# Tuning a nanobody against Pseudomonas EthD

The target is the EthD protein from Pseudomonas. Its site combines a helical surface, a neighbouring β-strand and the loop between them.

Target sequence: MKQVVVVYGTPADTQAFERHYREVHVPLVKQMPNLAKFEASITSTATAQKDWHAIAVLSFRNQEEMDASLSSHAGVAAVEDVSNFASGGCQIYTCEFESF

Starting nanobody: DVQLVESGGGLVQPGGSLRLSCAASGFTFSDYTMGWFRQAPGKEREFIGAISKNGLITFYAVSVKGRFTISRDNSKNTLYLQMNSLRPEDTAVYYCAADKSPFLHFFNVDYWGQGTLVTVSS

Co-folded model of the target and the binder:
């Protein structure tokens, strides 16, 4: 399985981030083709971490299905929506998780 | 009349740092996703990372995670690559790239720079 990992920086308004993510962003991501699994931690924590606010993991069966999904109209729309809620920005990585 | 001109390449020892710049002209810089690629001798061109039009979204290849930082200054039409903890395997010609798509590393790139050589050697 291939993963897209999205690490969000701390936004200016965490409640607005969570509301937009749940109400607008999640439906957009769910339109992406080939999406095998979609999980996220978007609720603010009380940790002392200052480098990130939220993390999302999108799983695909293989590289080809991931590439087709990201390049699709739905994939482009999902990435373009990030500017509407993520004032702290984000970093996107691709990787492959191991299960133990 | 579109130009992407890289600078800042050179010889550096392992563990060292370099900062590359890419000066852009002939197009509306803030409308483009910008990125860096590299090509080592005898190898295929490799994606390094990209940055969205407004700088909010960055992508990085796993091979450079935590060592390289991409940034842009839309007021100066300039893309940057800060390279830290350099290794001999980072030796390559580094290319600036521009594309309208947010995922430039998956498609044909609209514009390429001429490249700047980075050599990491003891």
């Amino acid at each position: 399985m291939k993963q897209v990992v999205v690490v969000y920086g701390t936004p200016a308004d965490t409640q607005a981030f969570e509301r937009h993510y749940r109400e607008v962003h999640v439906p957009l991501v769910k339109q992406m083709p080939n999406l095998a699994k979609f999980e996220a931690s978007i609720t603010s924590t009380a940790t002392a971490q200052k480098d990130w606010h939220a993390i999302a993991v999108l799983s695909f069966r293989n590289q080809e299905e991931m590439d087709a999904s990201l390049s699709s109209h739905a994939g482009v729309a999902a990435v373009e929506d990030v500017s509407n809620f993520a004032s702290g920005g984000c970093q996107i990585y691709t990787c492959e998780f191991e299960s133990f | 009349d579109v130009q992407l001109v890289e600078s800042g390449g050179g010889l550096v020892q392992p563990g060292g740092s370099l900062r590359l710049s890419c000066a852009a002209s002939g197009f509306t810089f803030s409308d483009y996703t910008m990125g860096w690629f590299r090509q080592a001798p005898g190898k295929e061109r490799e994606f390094i990372g990209a940055i969205s039009k407004n700088g909010l979204i960055t992508f990085y290849a796993v091979s450079v995670k935590g060592r390289f930082t991409i940034s842009r200054d839309n007021s100066k039409n300039t893309l940057y690559l800060q390279m830290n903890s350099l290794r001999p395997e980072d030796t390559a010609v580094y290319y600036c790239a521009a594309d309208k798509s947010p995922f430039l590393h998956f498609f044909n790139v609209d514009y390429w720079g001429q490249g700047t050589l980075v050599t990491v050697s003891s």

The structures and effects on binding described here are all computed predictions, not measurements. Numbering runs sequentially along each chain, without an antibody scheme, and every mutation is in the binder.

In the starting model, the backbones of binder L56, T58 and Y60 hydrogen-bond to the target strand at C90 and I92. Nearby in CDR2, I57 rests against target V82, C90 and I92, and N54 hydrogen-bonds to target S83. From CDR3, P102, F103, F106 and F107 cover the target's helical residues D67, L70, S71, V76 and V79. Each trial starts from the best design so far, called the baseline.

## Trial 1: L56→E + F103→Y

If you make L56→E + F103→Y, predicted binding drops sharply. In the baseline, L56 lies against target S83 and G89, and F103 against target L70, V76 and V79. The variant has no reliable pose. A charge and a hydroxyl may both be costly in these packed positions, but their effects cannot be separated.

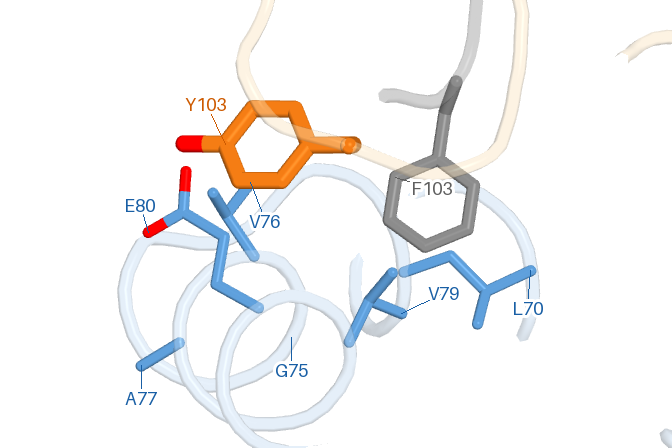
F103→Y laid onto the earlier pose, with the old side chain gray, the new one orange and target residues, including L70, V76 and V79, blue. Each close-up shows one of several predicted models, with close polar atoms joined by dashes; some don't hold up in repeat predictions, and the text doesn't count them.

## Trial 2: S52→N + F106→Y

For S52→N + F106→Y, the computed verdict is beneficial. S52 has no consistent contact, whereas the longer N52 just reaches target S83. Y106 gives up the phenylalanine's packing on target D67 and L70, and binder H105 now meets D67. F103 loses target V76, and F107 loses target S71. These contacts do not readily explain the gain. Both mutations enter the baseline.

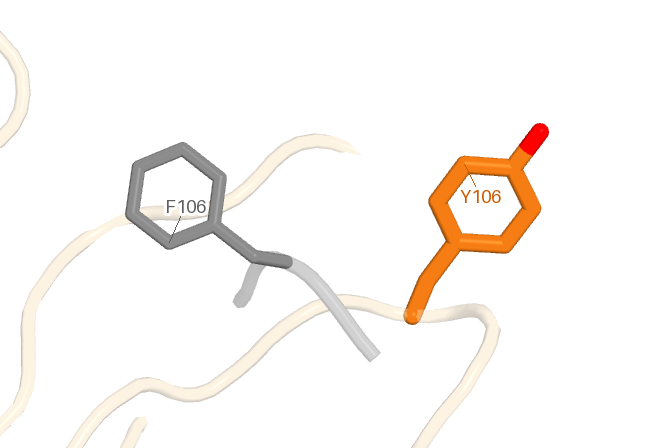
F106→Y, with the old binder laid onto the new pose and no target residue close enough to draw.

## Trial 3: P102→V + F103→I

The P102→V + F103→I mutant shows diminished binding in the model. V102 extends the proline's contact with target V76 to V79 and E80. However, I103 keeps target L70 while losing V79, and H105 leaves target D67. Isoleucine may be too small to span the patch that the ring covers.

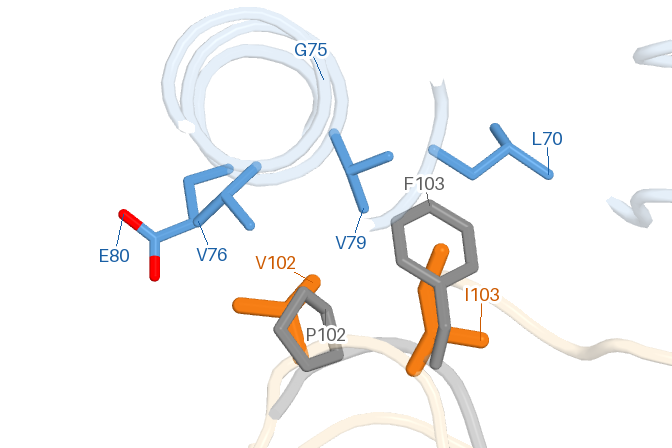
P102→V + F103→I beside target L70, V76, V79 and E80.

## Trial 4: N54→D + P102→E

With N54→D + P102→E, predicted binding deteriorates badly versus the baseline. D54 keeps the hydrogen bond to target S83, but position 102 trades packing on target V76 for a carboxylate near target E80. F103 also loses target L70, although F59 gains target T94. Charge repulsion is a plausible cause, though D54 may contribute.

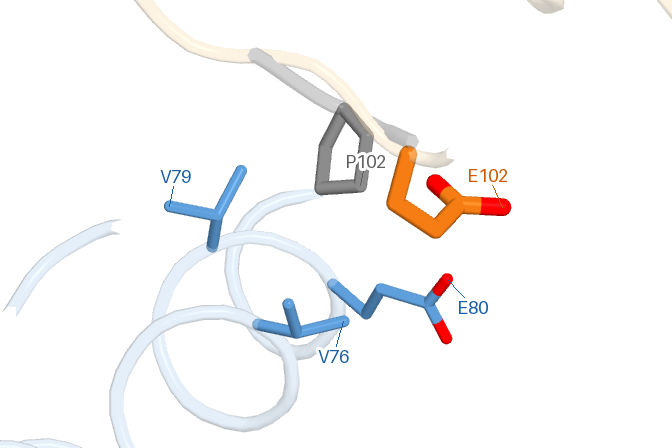
P102→E beside target V76, V79 and E80.

## Trial 5: L56→I + I57→L

Make L56→I + I57→L, and expected binding falls steeply. Baseline L56 contacts target S83 and G89, while I57 sits among target V79, V82, C90 and I92. The variant cannot be placed with confidence. Since the swap preserves hydrophobicity, side-chain branching probably matters along this strand.

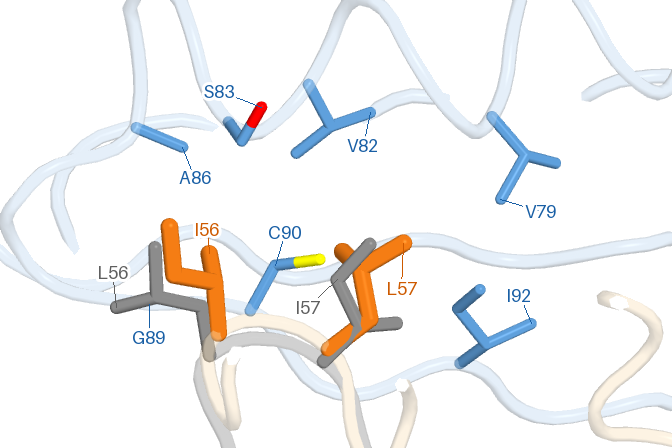
L56→I + I57→L with target V79, V82, S83, G89, C90 and I92.

## Trial 6: I57→L + P102→E

The prediction for I57→L + P102→E is strongly detrimental. The mutations reshape the side chain facing target V82 and I92 and put a charge where proline meets target V76. No dependable pose emerges. Each has already appeared in a losing pair, but neither is tested alone.

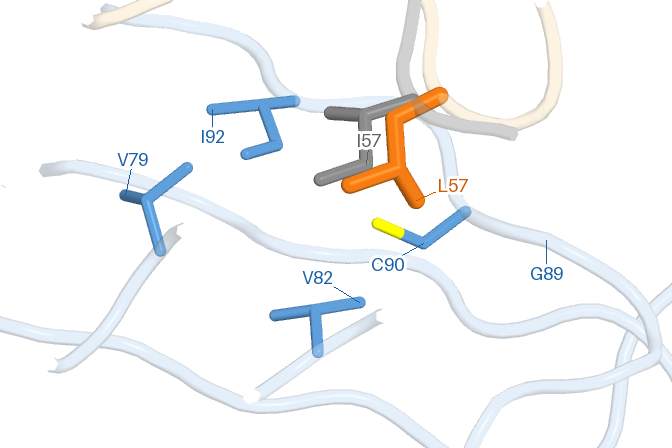
I57→L laid onto the earlier pose, near target V79, V82, C90 and I92.

## Trial 7: N54→S + F103→D

In the N54→S + F103→D mutant, modelled binding is greatly diminished. The baseline uses N54 to hydrogen-bond to target S83 and F103 to cover target L70 and V79. The new pose is uncertain, but aspartate is a poor chemical match for that hydrophobic patch, and serine may fall short of S83.

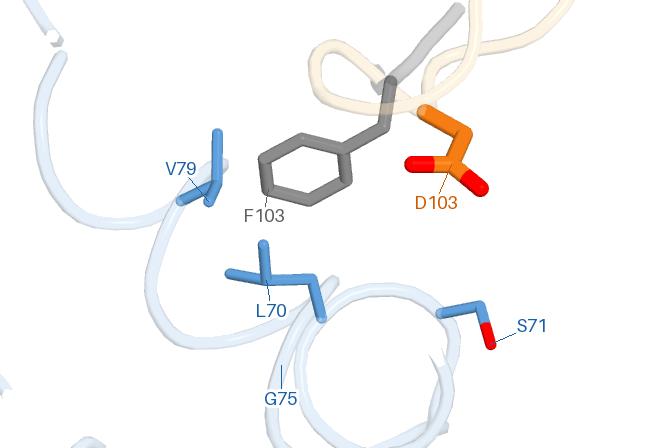
F103→D beside target L70, S71, G75 and V79.

## Trial 8: I57→V + S101→R

With I57→V + S101→R, predicted binding improves over the baseline. The smaller V57 releases target V79 but retains V82, C90 and I92, along with the β-branching that suits a strand. Neither serine nor arginine at 101 makes a persistent contact, and H105 loses target D67. The contacts leave the gain unexplained. Both mutations carry forward.

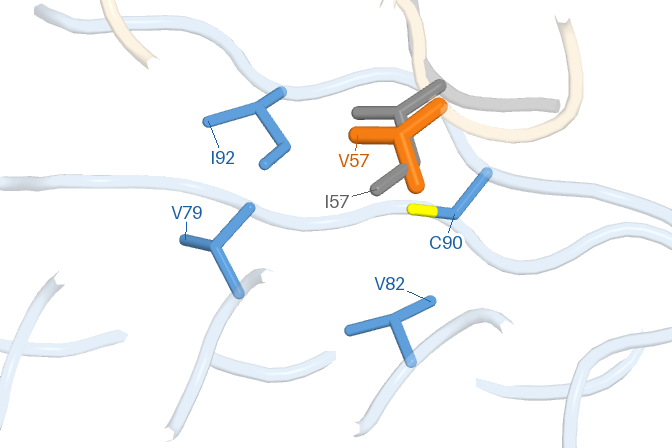
I57→V among target V79, V82, C90 and I92.

## Trial 9: N52→F + L56→S

If you introduce N52→F + L56→S, computed binding goes far down. N52, which hydrogen-bonds to target S83 in this baseline, gives way to a ring against target V79. S56 keeps the backbone bond to target C90 but loses the leucine's packing on S83 and G89. The new contact apparently cannot make up for those losses.

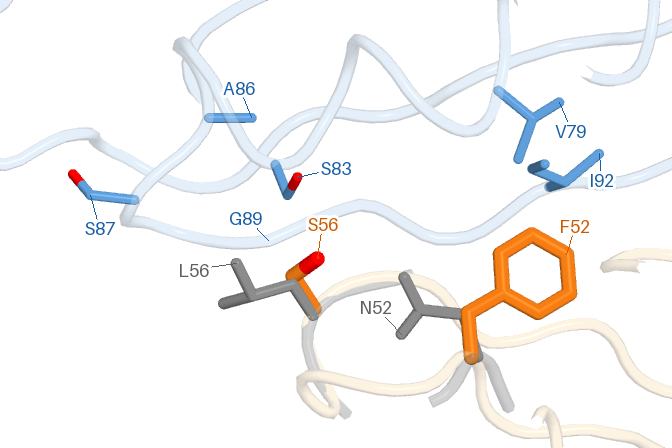
N52→F + L56→S near target V79, S83, A86 and G89.

## Trial 10: L56→I + H105→R

For L56→I + H105→R, the predicted effect is inconsequential. I56 keeps target S83 and the backbone bond to C90, exchanging G89 for A86. R105 grazes target T94, where the histidine has no stable contact. Isoleucine seems tolerable here, unless the arginine offsets a cost. The baseline stays as it is.

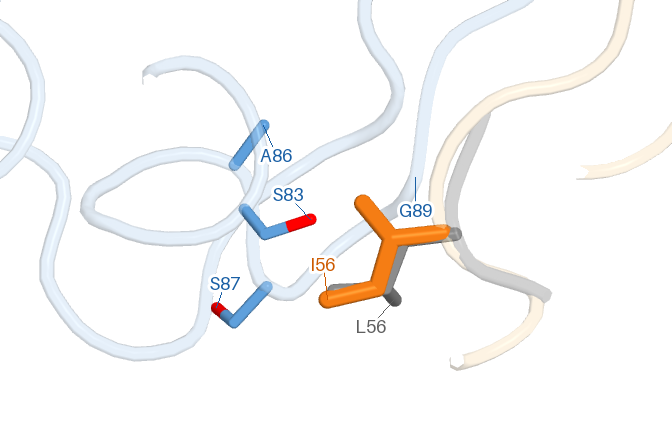
L56→I beside target S83, A86, S87 and G89.

## Trial 11: L56→I + H105→P

The L56→I + H105→P mutant has much weaker predicted binding. I56 keeps the leucine's contacts and adds target A86, while P105, like the histidine, has no lasting contact. This variant differs from the previous one only at 105, so proline accounts for the gap between them, perhaps by restricting the CDR3 backbone.

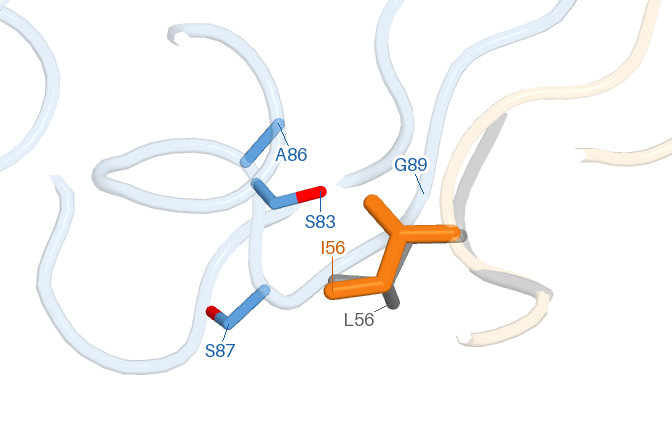
L56→I with target S83, A86, S87 and G89.

## Trial 12: K53→R + P102→F

With K53→R + P102→F, modelled binding improves on the baseline. K53 only brushes target E80, whereas R53 forms a salt bridge with it. P102 touches target V76 and V79 in the baseline; now F102 lies on V79 and binder R101 takes over V76. Binder Y60 loses its backbone bond to target I92 and its packing on Y93. Charge pairing and the rearranged helix contacts may together outweigh that cost. Both mutations are kept.

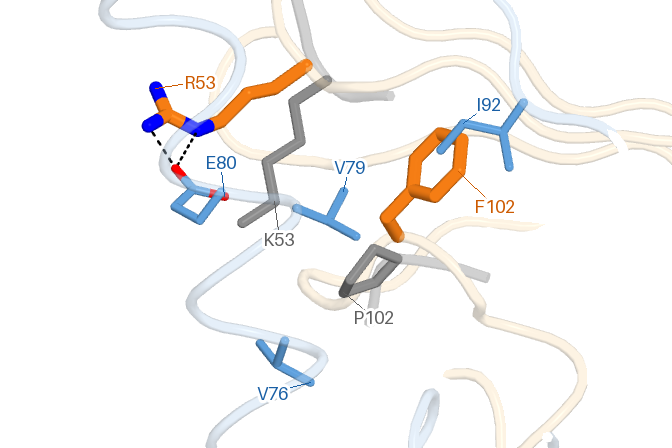
K53→R + P102→F near target V76, V79, E80 and I92.

## Trial 13: T58→A + Y106→V

Make T58→A + Y106→V, and predicted binding drops heavily. In this baseline, Y106 hydrogen-bonds to target D67 and lies across D67, L70 and S71; valine retains only packing on D67. A58 preserves the backbone bonds to target C90 and I92. Y60 regains its earlier contacts, but N52 loses target S83 and R101 loses target V76. Both the missing ring and alanine's weaker strand preference could matter.

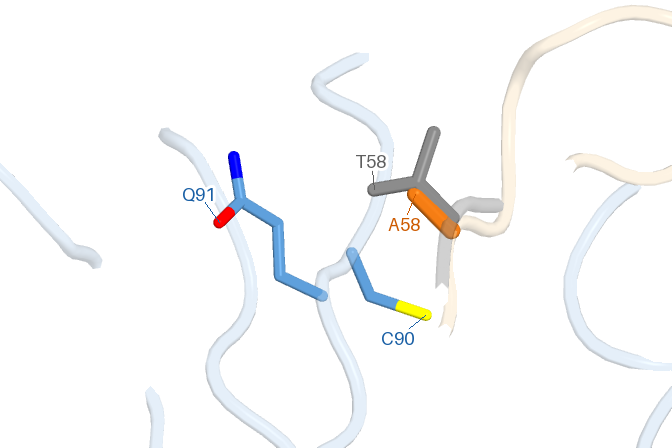
T58→A beside target C90 and Q91.

## Trial 14: N52→Q + L56→S

The computed verdict on N52→Q + L56→S is severely detrimental. Glutamine lengthens the side chain that hydrogen-bonds to target S83, and serine removes the bulk now resting on target S83, S87 and G89. There is no trustworthy pose to inspect, but another loss involving S56 suggests that this position needs a larger nonpolar group.

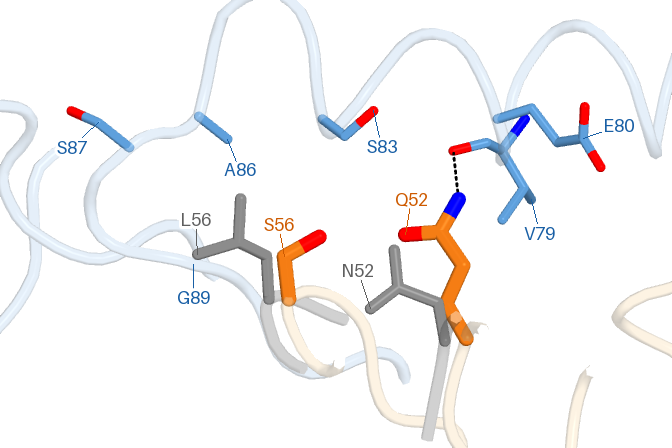
N52→Q + L56→S near target E80, S83, S87 and G89.

## Trial 15: L56→V + T58→N

In the L56→V + T58→N mutant, expected binding is much diminished. Both positions keep their backbone bonds to the target strand, yet V56 loses the packing on target S83, S87 and G89, and F103 slips off target V79. Valine may be too short, and asparagine generally favors strands less than threonine does.

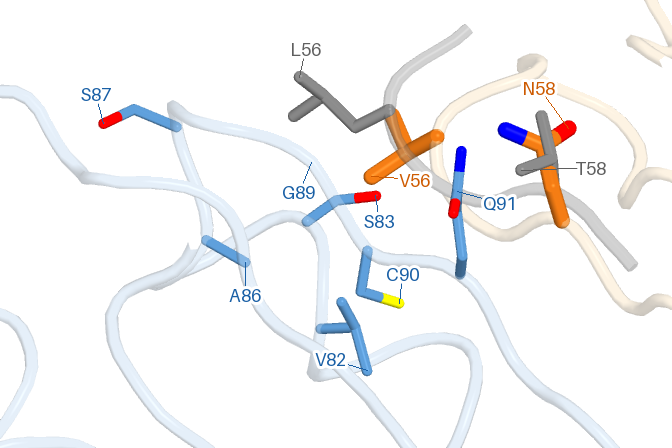
L56→V + T58→N along target S83, S87, G89, C90 and Q91.

## Trial 16: N54→P + Y106→N

With N54→P + Y106→N, predicted binding falls far below the baseline. Proline cannot supply the hydrogen bond to target S83 and hardly reaches it. N106 touches target D67 but loses the tyrosine's hydrogen bond and wider coverage. T58 and Y60 gain strand contacts, while R101 loses target V76 and F103 loses target L70 and I92. Added strand contacts seem unable to replace those on the helices.

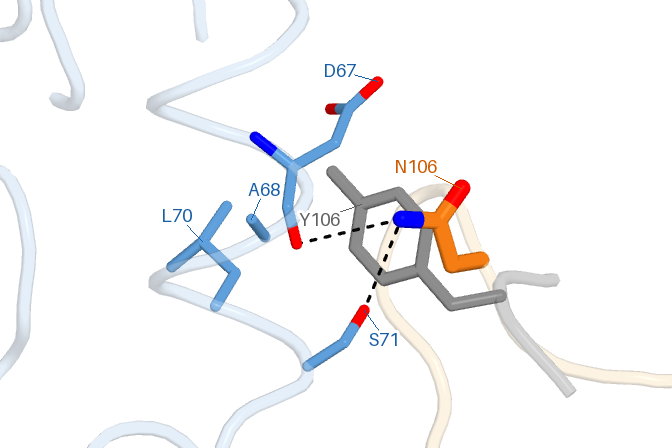
Y106→N beside target D67, A68, L70 and S71.

## Trial 17: L56→I + Y106→P

If you make L56→I + Y106→P, modelled binding declines sharply. I56 exchanges target S87 for A86 and keeps its other contacts. P106 loses all the tyrosine's interactions, while R101 leaves target V76 and F107 leaves target S71. Because I56 appears tolerable in trial 10, proline is the likelier cause.

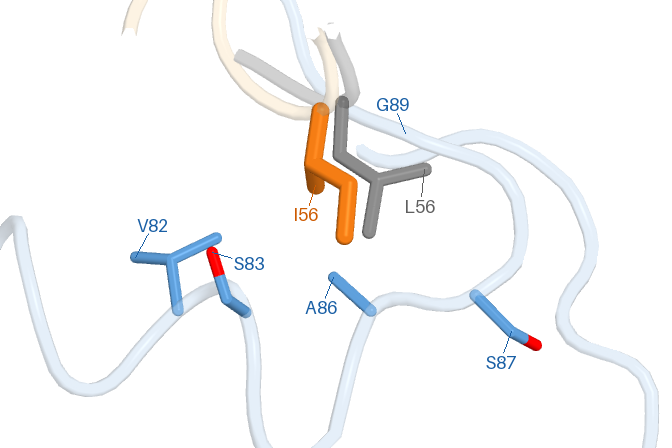
L56→I near target V82, S83, A86, S87 and G89.

## The resulting design and the target's preferences

The best design comes from trial 12 and carries S52→N + K53→R + I57→V + S101→R + P102→F + F106→Y. It is predicted to bind far better than the starting nanobody, with a confidently modelled interface. Its mutations arrive in pairs, so their individual contributions remain unknown.

Final sequence: DVQLVESGGGLVQPGGSLRLSCAASGFTFSDYTMGWFRQAPGKEREFIGAINRNGLVTFYAVSVKGRFTISRDNSKNTLYLQMNSLRPEDTAVYYCAADKRFFLHYFNVDYWGQGTLVTVSS

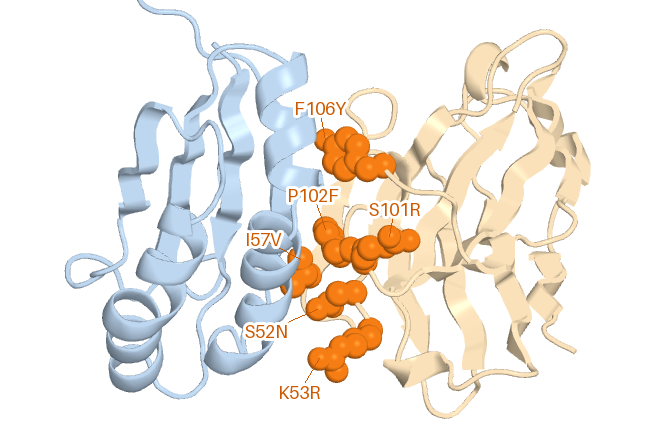
The whole final complex, with the target pale blue, the binder pale orange and side chains that differ from the start as orange spheres.

The predictions favor a binder that pairs with the target strand while covering the adjacent helices. The backbones of binder 56 and 58 supply the pairing at target C90 and I92, but several losing variants keep those bonds, so side chains matter too. The favored combination has leucine at 56 against the target loop, a β-branched valine at 57 against target V82 and I92, and threonine at 58. Binder F59, Y60 and K65 add packing along the strand.

On the helices, the models favor asparagines at binder 52 and 54 to hydrogen-bond with target S83, and arginine at 53 opposite target E80. In CDR3, R101 lies on target V76, and phenylalanines at 102 and 103 together cover target L70, V79 and I92. Y106 offers a ring and a hydroxyl around target D67, although those contacts vary between baselines, and F107 meets target S71.

The predictions argue against acidic residues at binder 56, 102 and 103, small side chains at 56, 103 and 106, leucine at 57, residues larger than asparagine at 52, and proline at 54, 105 or 106. Except for proline at 105, each of these cautions rests on paired mutations whose effects are not separated.